# Reshaping a minibinder against an SCP-2 family protein

The target, an SCP-2 sterol transfer family protein from Pseudomonadota, has this sequence: MEALFTEAWAKRFSNKWNSNVEMVNQLATANFDSVVAFGYLDHPRPEVVLEISQGRIIHAQTYEADANHTIEWDLRAKPEQWEKWRGNGPGITGLGVAVASRQLQFIAGDYRRMIRQPLLAGPFLKFFTFL

The starting design is a minibinder of 93 residues: SVEETREELEILFEINESVLKFEKKGKADTKKEKKLVKKVKNKKIKKGLEEVIKEIEEESKEGFKKAKKKLIRMIIEALKELERELKEEERRR

Predicted structure:
Amino acid sequence: MEALFTEAWAKRFSNKWNSNVEMVNQLATANFDSVVAFGYLDHPRPEVVLEISQGRIIHAQTYEADANHTIEWDLRAKPEQWEKWRGNGPGITGLGVAVASRQLQFIAGDYRRMIRQPLLAGPFLKFFTFL
Amino acid sequence: SVEETREELEILFEINESVLKFEKKGKADTKKEKKLVKKVKNKKIKKGLEEVIKEIEEESKEGFKKAKKKLIRMIIEALKELERELKEEERRR
């Protein structure tokens, strides 16, 4: 099992994401073109950056300081919290607790914005299962 | 409905952020939050949020603790309802 947020992990995560046709189609219907990042609380930068076009990850790599990316969704949690979610995800209950208690924080984007968009709520619950 | 549940969740999270802010200050100016609660149509959630407001207006450690616990419970229930409604929409396709 690859270490989280490494290049090898990012390739595996992208394959799992892009293989979930239902989720990808849902995001494509929403015209989801975005830049999503994951990282750790109290770090100045995210660990990994995902470029998404029409719901598909088209590029995934570790963070590069000189890249010209405007990161739309930048999600941070403690390393041990990411490890707990790995494989199983937080589920709806765990996600709600995590956001409300700030165990999961949005450095860019915010949870309320995600809830308002009808086609994003499901995918945001789903992608944790790819960690 | 999915739309109603989304609106309720937005209000729940906004009030949750206010409670955390008020707790940090030790003081609660709840005018905005009372207006948000008036927008809630779900009677159970509305009553729960009115209780949250009363609890934070005590401006005490116990009041803030009770409010945070109640908010998390209501958020969990609303997220479960949203998930159920989204699955029901998928089944109808």
């Amino acid at each position: 099992m690859e270490a989280l947020f490494t290049e090898a992990w990012a390739k595996r995560f992208s394959n799992k994401w892009n293989s979930n046709v239902e989720m990808v189609n849902q995001l494509a219907t929403a015209n989801f073109d975005s830049v999503v990042a994951f990282g750790y609380l109290d770090h100045p930068r995210p660990e990994v950056v995902l470029e998404i076009s029409q719901g598909r990850i088209i590029h995934a790599q570790t963070y590069e300081a000189d890249a010209n990316h405007t990161i739309e969704w930048d999600l941070r949690a403690k390393p041990e919290q990411w490890e707990k979610w790995r494989g199983n995800g937080p589920g709806i209950t765990g996600l709600g607790v995590a956001v409300a208690s700030r165990q999961l924080q949005f450095i860019a984007g915010d949870y309320r914005r995600m809830i308002r968009q009808p086609l994003l709520a499901g995918p945001f619950l789903k992608f944790f299962t790819f960690l | 409905s999915v739309e109603e549940t989304r609106e309720e969740l937005e209000i729940l999270f906004e009030i949750n952020e206010s409670v955390l802010k008020f707790e940090k200050k030790g003081k609660a100016d709840t005018k905005k939050e009372k207006k948000l609660v008036k927008k809630v149509k779900n009677k159970k959630i509305k009553k729960g949020l009115e209780e949250v407001i009363k609890e934070i207006e005590e401006e005490s450690k116990e009041g803030f603790k009770k409010a945070k616990k109640k908010l998390i419970r209501m958020i969990i229930e609303a997220l479960k309802e949203l998930e159920r409604e989204l699955k029901e929409e998928e089944r109808r396709r």

The site on the target has a largely nonpolar helical stretch, running from Ile92 through Thr93, Gly96, Val97 and Val99 to Ala100 and Ser101. Arg102 follows in a loop, and a further helical region presents Tyr111, Arg112, Ile115, Arg116 and Pro118.

The binder covers this surface with helices 1 and 4. On helix 1, Phe13 lies against target Val99, Ala100, Tyr111, Arg112 and Ile115, while Asn16 hydrogen bonds to the backbone of target Ala100. Binder Glu10, Glu14 and Glu17 form salt bridges with target Arg116, Arg112 and Arg102, respectively. Helix 4 rests on the target between Ile92 and Val97.

All structures and binding effects described here come from computation, and none has been measured. Each candidate is made from, and compared with, the best design so far, called the template.

## Lysines on helices 4 and 1

With glutamate in place of Lys80, the binder ends up binding worse in the prediction. The lysine, on helix 4, only grazes target Thr93. The candidate yields no reliable model of the complex, so what the glutamate does at the interface is unknown. The starting design remains the template.

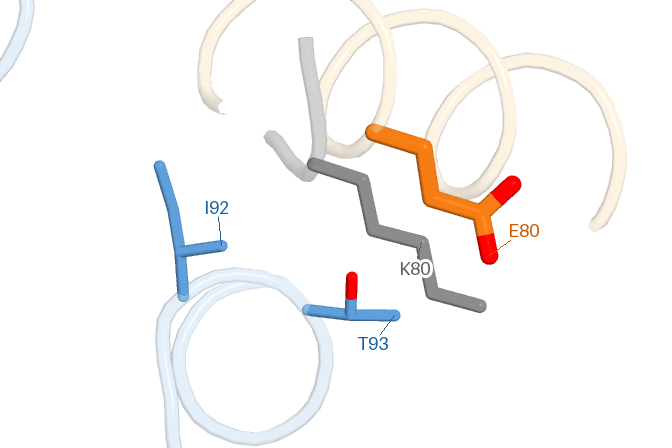
Glutamate in place of binder Lys80 near target Ile92 and Thr93, with the old side chain gray, the new one orange and the target's residues blue. These views use one predicted model apiece and draw its polar contacts as dashes; only those that persist from model to model count as bonds in the text.

Glutamate in place of Lys24 appears to improve predicted binding to the target. Neither side chain at this helix 1 position keeps a steady contact with the target, but elsewhere binder Phe13 gains contact with target Gly96, and binder Leu79 with target Thr93. The effect may be indirect, perhaps a shift in how the helices sit, or a better charge match to an arginine-rich site. This candidate becomes the template.

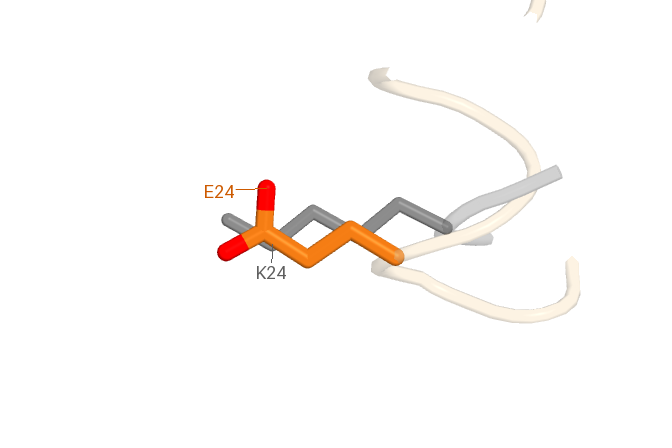
Glutamate in place of binder Lys24, with no target residue close enough to be drawn.

## Helix 4 around target Ile92

Introduced together, phenylalanine in place of Leu79 and tryptophan in place of Glu83 are a large setback for predicted binding. Leu79 lies against target Ile92, Thr93 and Gly96, and the phenylalanine trades Thr93 for Tyr111. The tryptophan keeps the glutamate's contact with target Ile92 and reaches on to Gly122 and Leu125. Meanwhile, binder Phe13 loses touch with target Gly96.

Large rings can reach more surface while spoiling the fit of their neighbors, and that may be happening here. The penalty cannot be assigned to either substitution alone, and both are dropped.

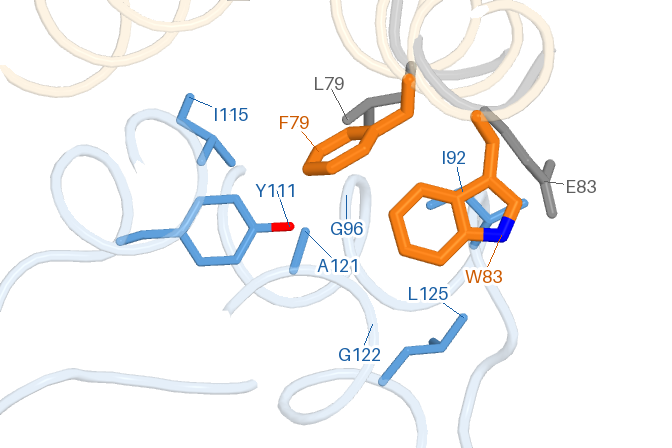
Phenylalanine in place of binder Leu79 and tryptophan in place of Glu83, with target residues including Ile92, Gly96, Tyr111, Gly122 and Leu125.

Relative to the template, aspartate in place of Leu82 seems to disfavor complex formation in the model. The leucine brushes target Ile92, whereas the aspartate makes no lasting contact. A short, charged side chain is a poor partner for isoleucine, and aspartate is also less comfortable than leucine in a helix. Either could account for the result, and Leu82 stays.

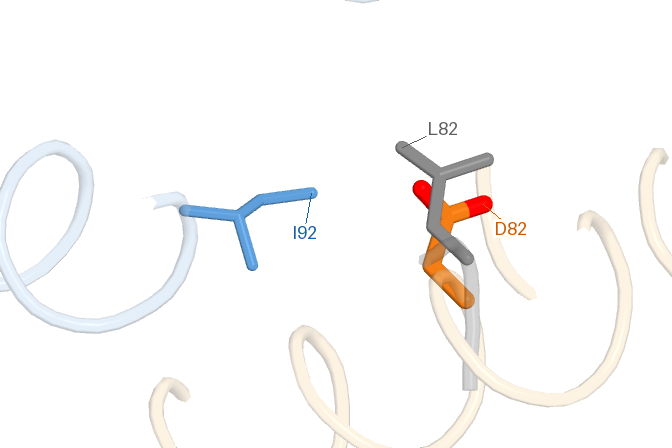
Aspartate in place of binder Leu82, beside target Ile92.

## Helix 1 beside the Arg102 loop

With tyrosine in place of Leu20, the binder is predicted to bind better. Both side chains rest against target Arg102, but an aromatic ring offers a flat, electron-rich face that suits arginine's positive guanidinium group, which may explain the gain. Other contacts shift too: binder Glu17 gains a salt bridge with target Arg112, while binder Leu9 lets go of target Ile115 and binder Leu79 of target Ile92. Tyr20 joins Glu24 in the template.

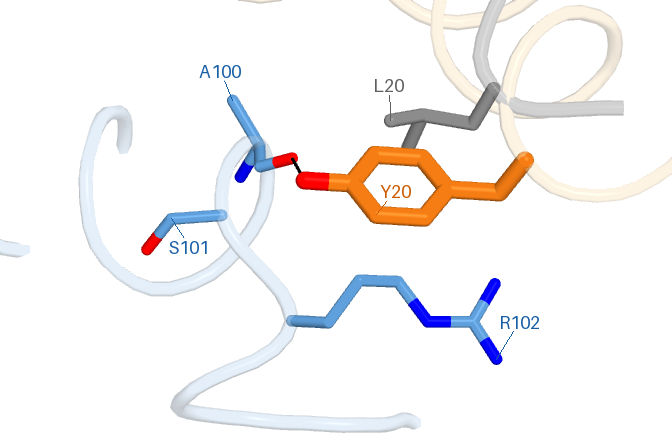
Tyrosine in place of binder Leu20, with target Ala100, Ser101 and Arg102.

## The binder's amino terminus

Alanine in place of Val2 appears to have no effect on predicted binding. Neither residue engages the target steadily from this spot at the start of helix 1. Binder Arg6 picks up a contact with target Arg116, without evident benefit, and the template keeps its valine.

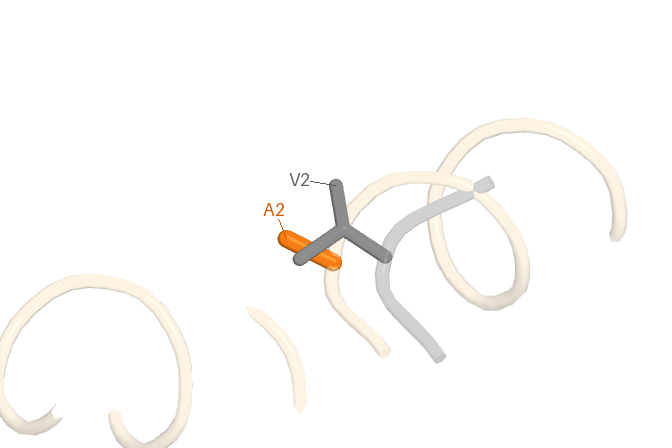
Alanine in place of binder Val2, with no target residue within drawing range.

Introduced into this binder, glycine in place of Ser1 is a neutral change for computed binding. The first residue precedes helix 1 and has no stable contact with the target in either form, so removing its side chain presumably costs the interface nothing. The template is unchanged.

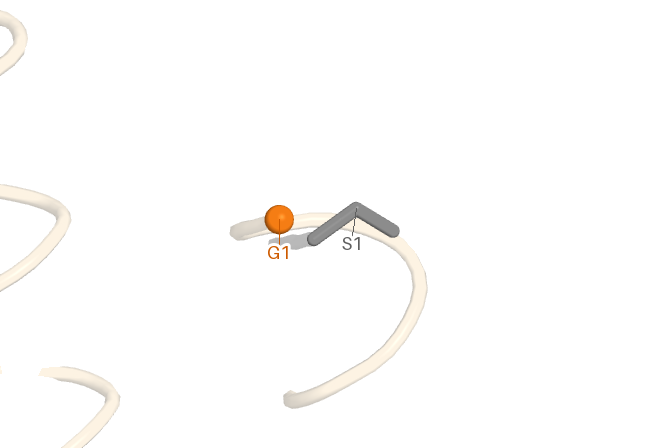
Glycine in place of binder Ser1, with no target residue near enough to appear.

## Helix 4 around target Ala100

Relative to the template, leucine in place of Ile72 seems to leave modelled complex formation unaffected. The isoleucine sits against target Ala100, while the leucine only skims Val97 and Ala100. Binder Ile75 gains contact with target Ala100 and binder Glu83 a hydrogen bond to target Thr93, but binder Arg6 loses target Pro118. These small exchanges may cancel out. Ile72 is retained.

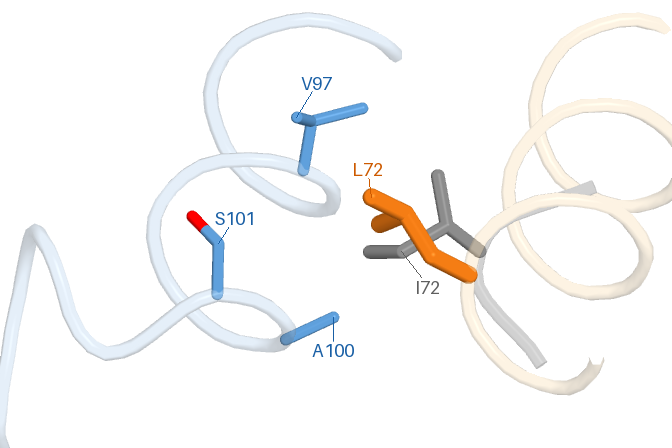
Leucine in place of binder Ile72, with target Val97, Ala100 and Ser101.

With leucine in place of Met74, the binder is expected to bind about as well as before. Although this position belongs to helix 4, neither residue holds a contact with the target. One nonpolar side chain replaces another of similar size, and the substitution is not carried forward.

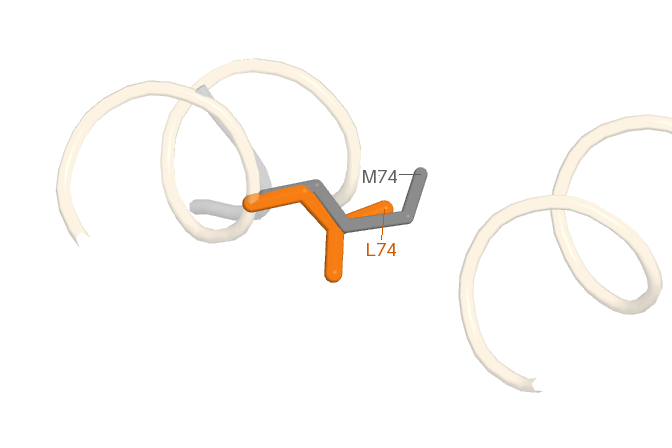
Leucine in place of binder Met74, with no target residue close enough to show.

## Helix 1 facing target Arg112 and Arg116

Aspartate in place of Arg6 appears to impair predicted binding. The arginine hydrogen bonds to the backbone of target Ile115 and lies against Ile115 and Pro118. The aspartate gives these up for contact and a salt bridge with target Arg116. Further along the helix, binder Glu14 no longer nestles against target Arg112, and binder Glu17 loses its salt bridge to that residue. The new charge pair evidently does not make up for the long side chain's reach, and Arg6 stays.

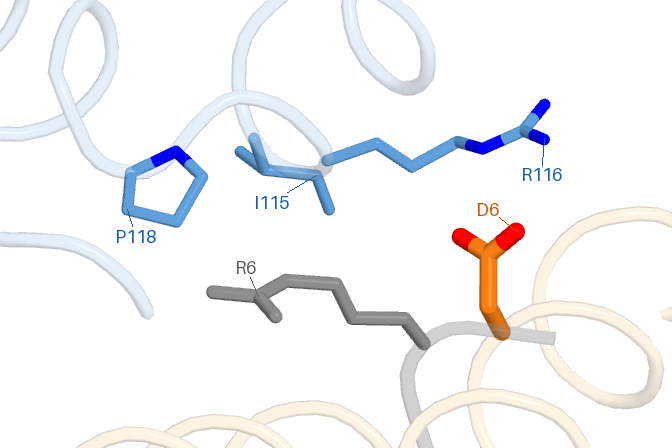
Aspartate in place of binder Arg6, with target Ile115, Arg116 and Pro118.

Introduced as a pair, serine in place of Glu10 and glutamine in place of Tyr20 are a setback for predicted binding. The serine still touches target Arg116 but lacks the glutamate's salt bridge. The glutamine stays against target Arg102 and adds a hydrogen bond to it, though it has no aromatic face. Binder Asn16 loses its close fit against target Ala100, while binder Ile75 gains contact there and binder Glu83 hydrogen bonds to target Thr93. Either substitution could be responsible, and neither is kept.

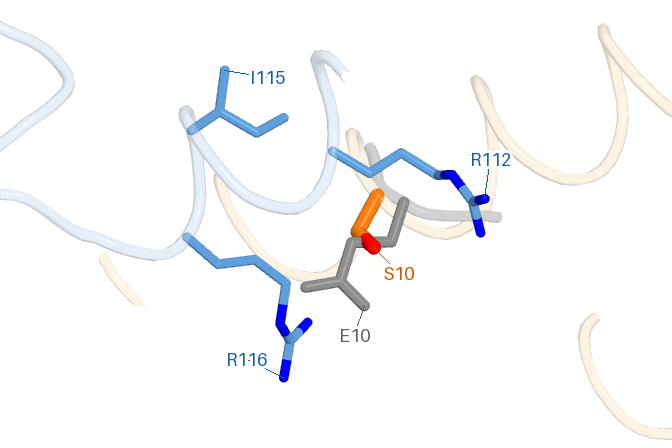
Serine in place of binder Glu10, with target Arg112, Ile115 and Arg116.

Relative to the template, glutamine in place of Glu10 together with arginine in place of Glu14 seems to favor complex formation in the model. Glu10 forms a salt bridge with target Arg116. The glutamine hydrogen bonds to that arginine instead, and also lies against target Arg112 and hydrogen bonds to its backbone. Unlike a charged carboxylate, its amide can donate hydrogen bonds as well as accept them.

At position 14, the arginine keeps contact with target Arg112 but turns a salt bridge into a meeting of like charges. This candidate alone cannot apportion the gain, and both substitutions enter the template.

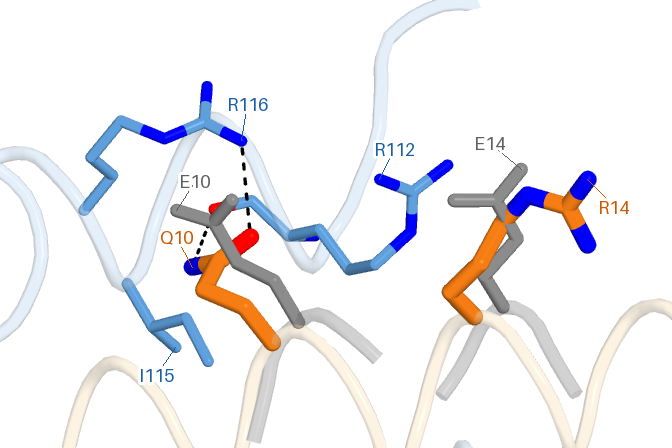
Glutamine in place of binder Glu10 and arginine in place of Glu14, with target Arg112, Ile115 and Arg116.

With glutamate in place of Arg14 and methionine in place of Phe22, the binder ends up with weaker predicted binding. The glutamate restores the salt bridge with target Arg112, while position 22 has no steady target contact before or after. These contacts do not explain the loss, which could stem from either change. The template stands.

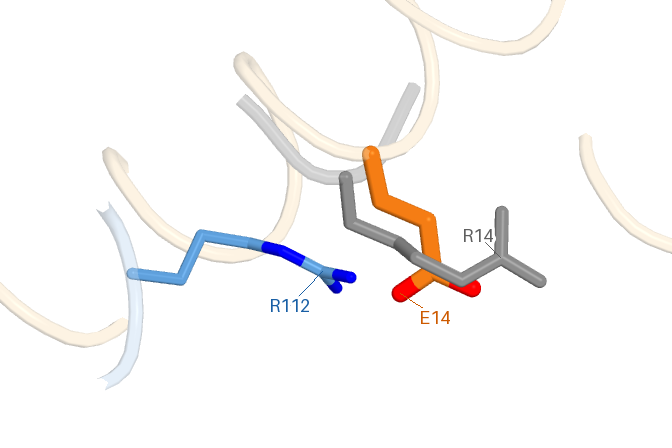
Glutamate in place of binder Arg14, next to target Arg112.

Glycine in place of Ser1, combined with glutamate in place of Gln10, appears to impair binding in the prediction. Position 1 again stays clear of the target. The glutamate touches target Arg112 and Arg116 and regains the salt bridge with Arg116, but the hydrogen bond to the Arg112 backbone disappears. Since the glycine alone was neutral in an earlier template, position 10 is the likelier cause. Both changes are discarded.

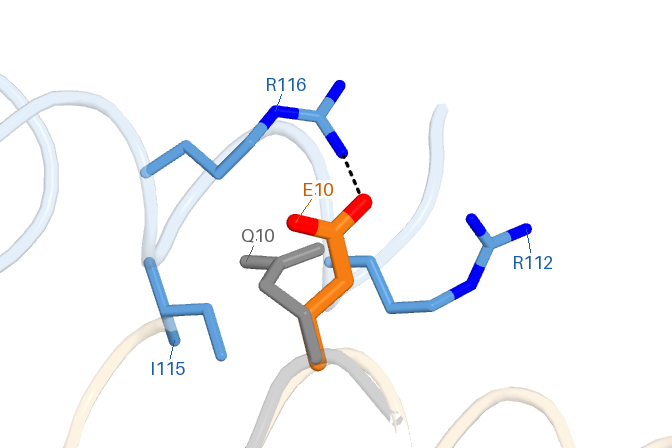
Glutamate in place of binder Gln10, with target Arg112, Ile115 and Arg116.

Introduced into this binder, isoleucine in place of Glu17 is a large setback for computed binding. The glutamate forms a salt bridge with target Arg112, which the isoleucine scarcely reaches. With binder Arg14 also close to that arginine, the negative charge at position 17 may be especially valuable for offsetting the positive charges gathered there. Glu17 stays.

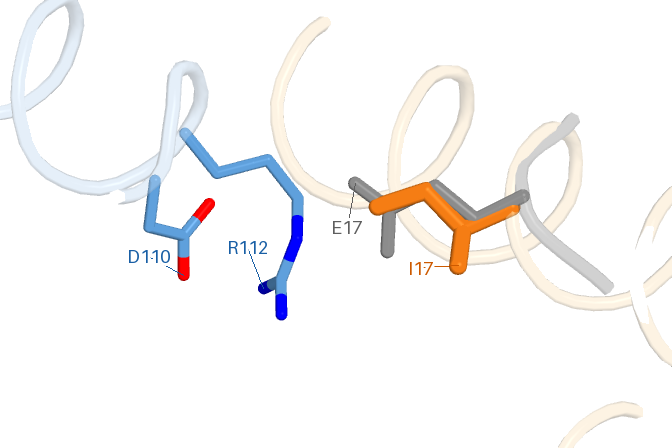
Isoleucine in place of binder Glu17, with target Asp110 and Arg112.

Relative to the template, glutamate in place of Arg14, this time alone, seems to disfavor modelled complex formation. Both residues lie against target Arg112, and only the glutamate forms a salt bridge, so simple charge pairing would suggest the opposite result. Arginines can stack their flat guanidinium groups, particularly with a carboxylate nearby, but that explanation is conjecture. The comparison does show that Arg14 contributes in this setting, and it is retained.

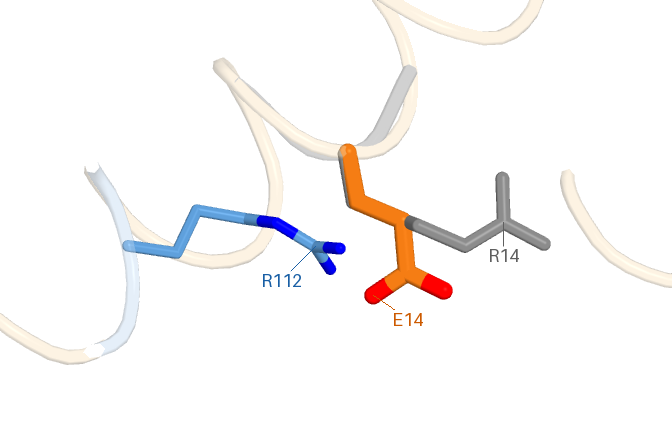
Glutamate in place of binder Arg14 as a single substitution, with target Arg112.

## A binder loop and the Arg112 backbone

With serine in place of Val40, predicted binding ends up about the same. This loop position makes no persistent target contact with either side chain. The hydrogen bond from binder Glu83 to target Thr93 turns up again, as it has in other candidates that brought no gain. The template keeps Val40.

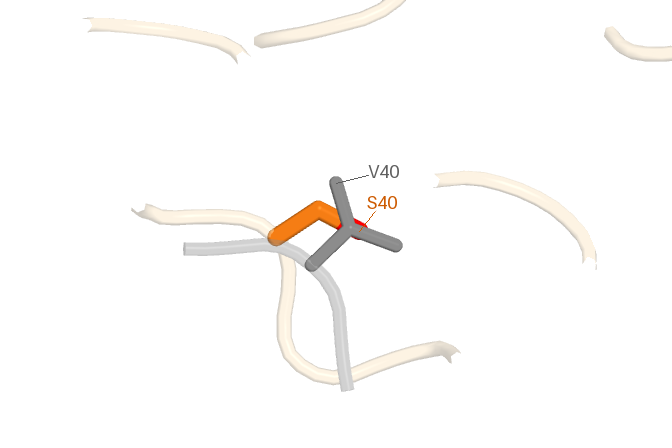
Serine in place of binder Val40, with no target residue near enough to be drawn.

Glutamate in place of Gln10, on its own, appears to impair predicted binding. The glutamate still touches target Arg112, but exchanges the glutamine's hydrogen bonds to Arg116 and the Arg112 backbone for a salt bridge with Arg116. The two side chains are nearly the same size, which points to the amide's hydrogen bonding as the likely advantage. Gln10 is kept.

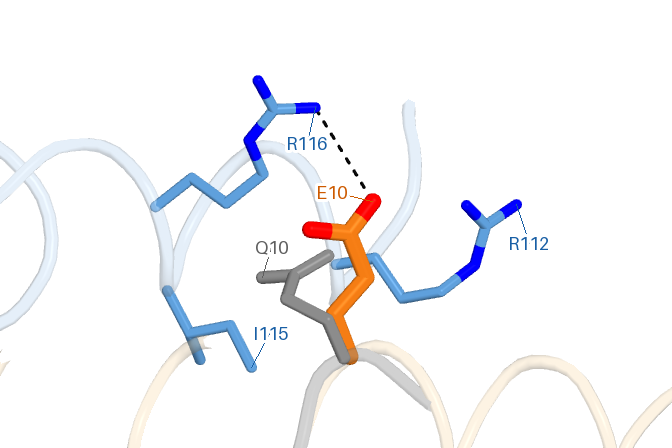
Glutamate in place of binder Gln10 as a single substitution, with target Arg112, Ile115 and Arg116.

## The assembled interface

The best design carries glutamine in place of Glu10, arginine in place of Glu14, tyrosine in place of Leu20 and glutamate in place of Lys24. It is predicted to bind far better than the starting design, and its interface is modelled with confidence. In this model, binder Tyr20 also hydrogen bonds to the backbone of target Ala100.

Its sequence is: SVEETREELQILFRINESVYKFEEKGKADTKKEKKLVKKVKNKKIKKGLEEVIKEIEEESKEGFKKAKKKLIRMIIEALKELERELKEEERRR

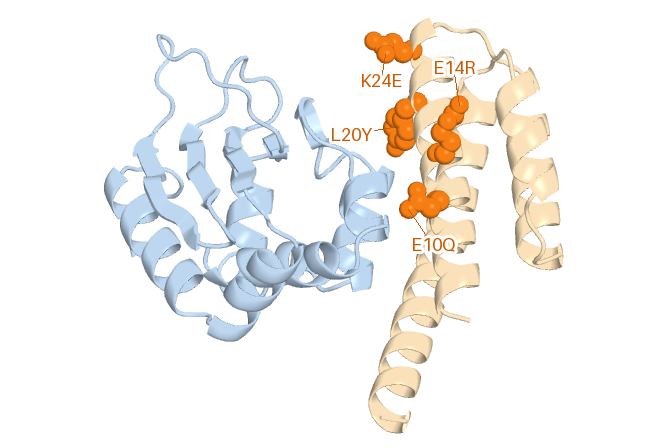
The whole final complex, with the target pale blue, the binder pale orange and the side chains that differ from the start as orange spheres.

## What this target wants from a binder

Along binder helix 1, the predictions favor glutamine at position 10, reaching target Arg116 and the Arg112 backbone, with arginine at 14 and glutamate at 17 beside target Arg112. They also favor tyrosine at 20 against target Arg102, arginine over aspartate at 6 near target Pro118, and glutamate at 24, outside the direct contacts. Binder Phe13 and Asn16 occupy the center around target Ala100, though neither was varied.

On helix 4, the favored design lays medium-sized aliphatic residues, Ile72, Ile76, Leu79 and Leu82, across the target from Ser101 to Ile92, with Glu83 also against Ile92. The predictions argue against paired aromatic rings at 79 and 83, aspartate at 82 and, with less structural evidence, glutamate at 80. The changes tried at binder positions 1, 2, 40, 72 and 74 make little difference.

Above all, the predictions discourage answering every target arginine with an acid. The salt bridge from binder position 17 appears important, but at positions 6, 10 and 14 they prefer side chains that form no salt bridge and instead offer close contact or a backbone hydrogen bond.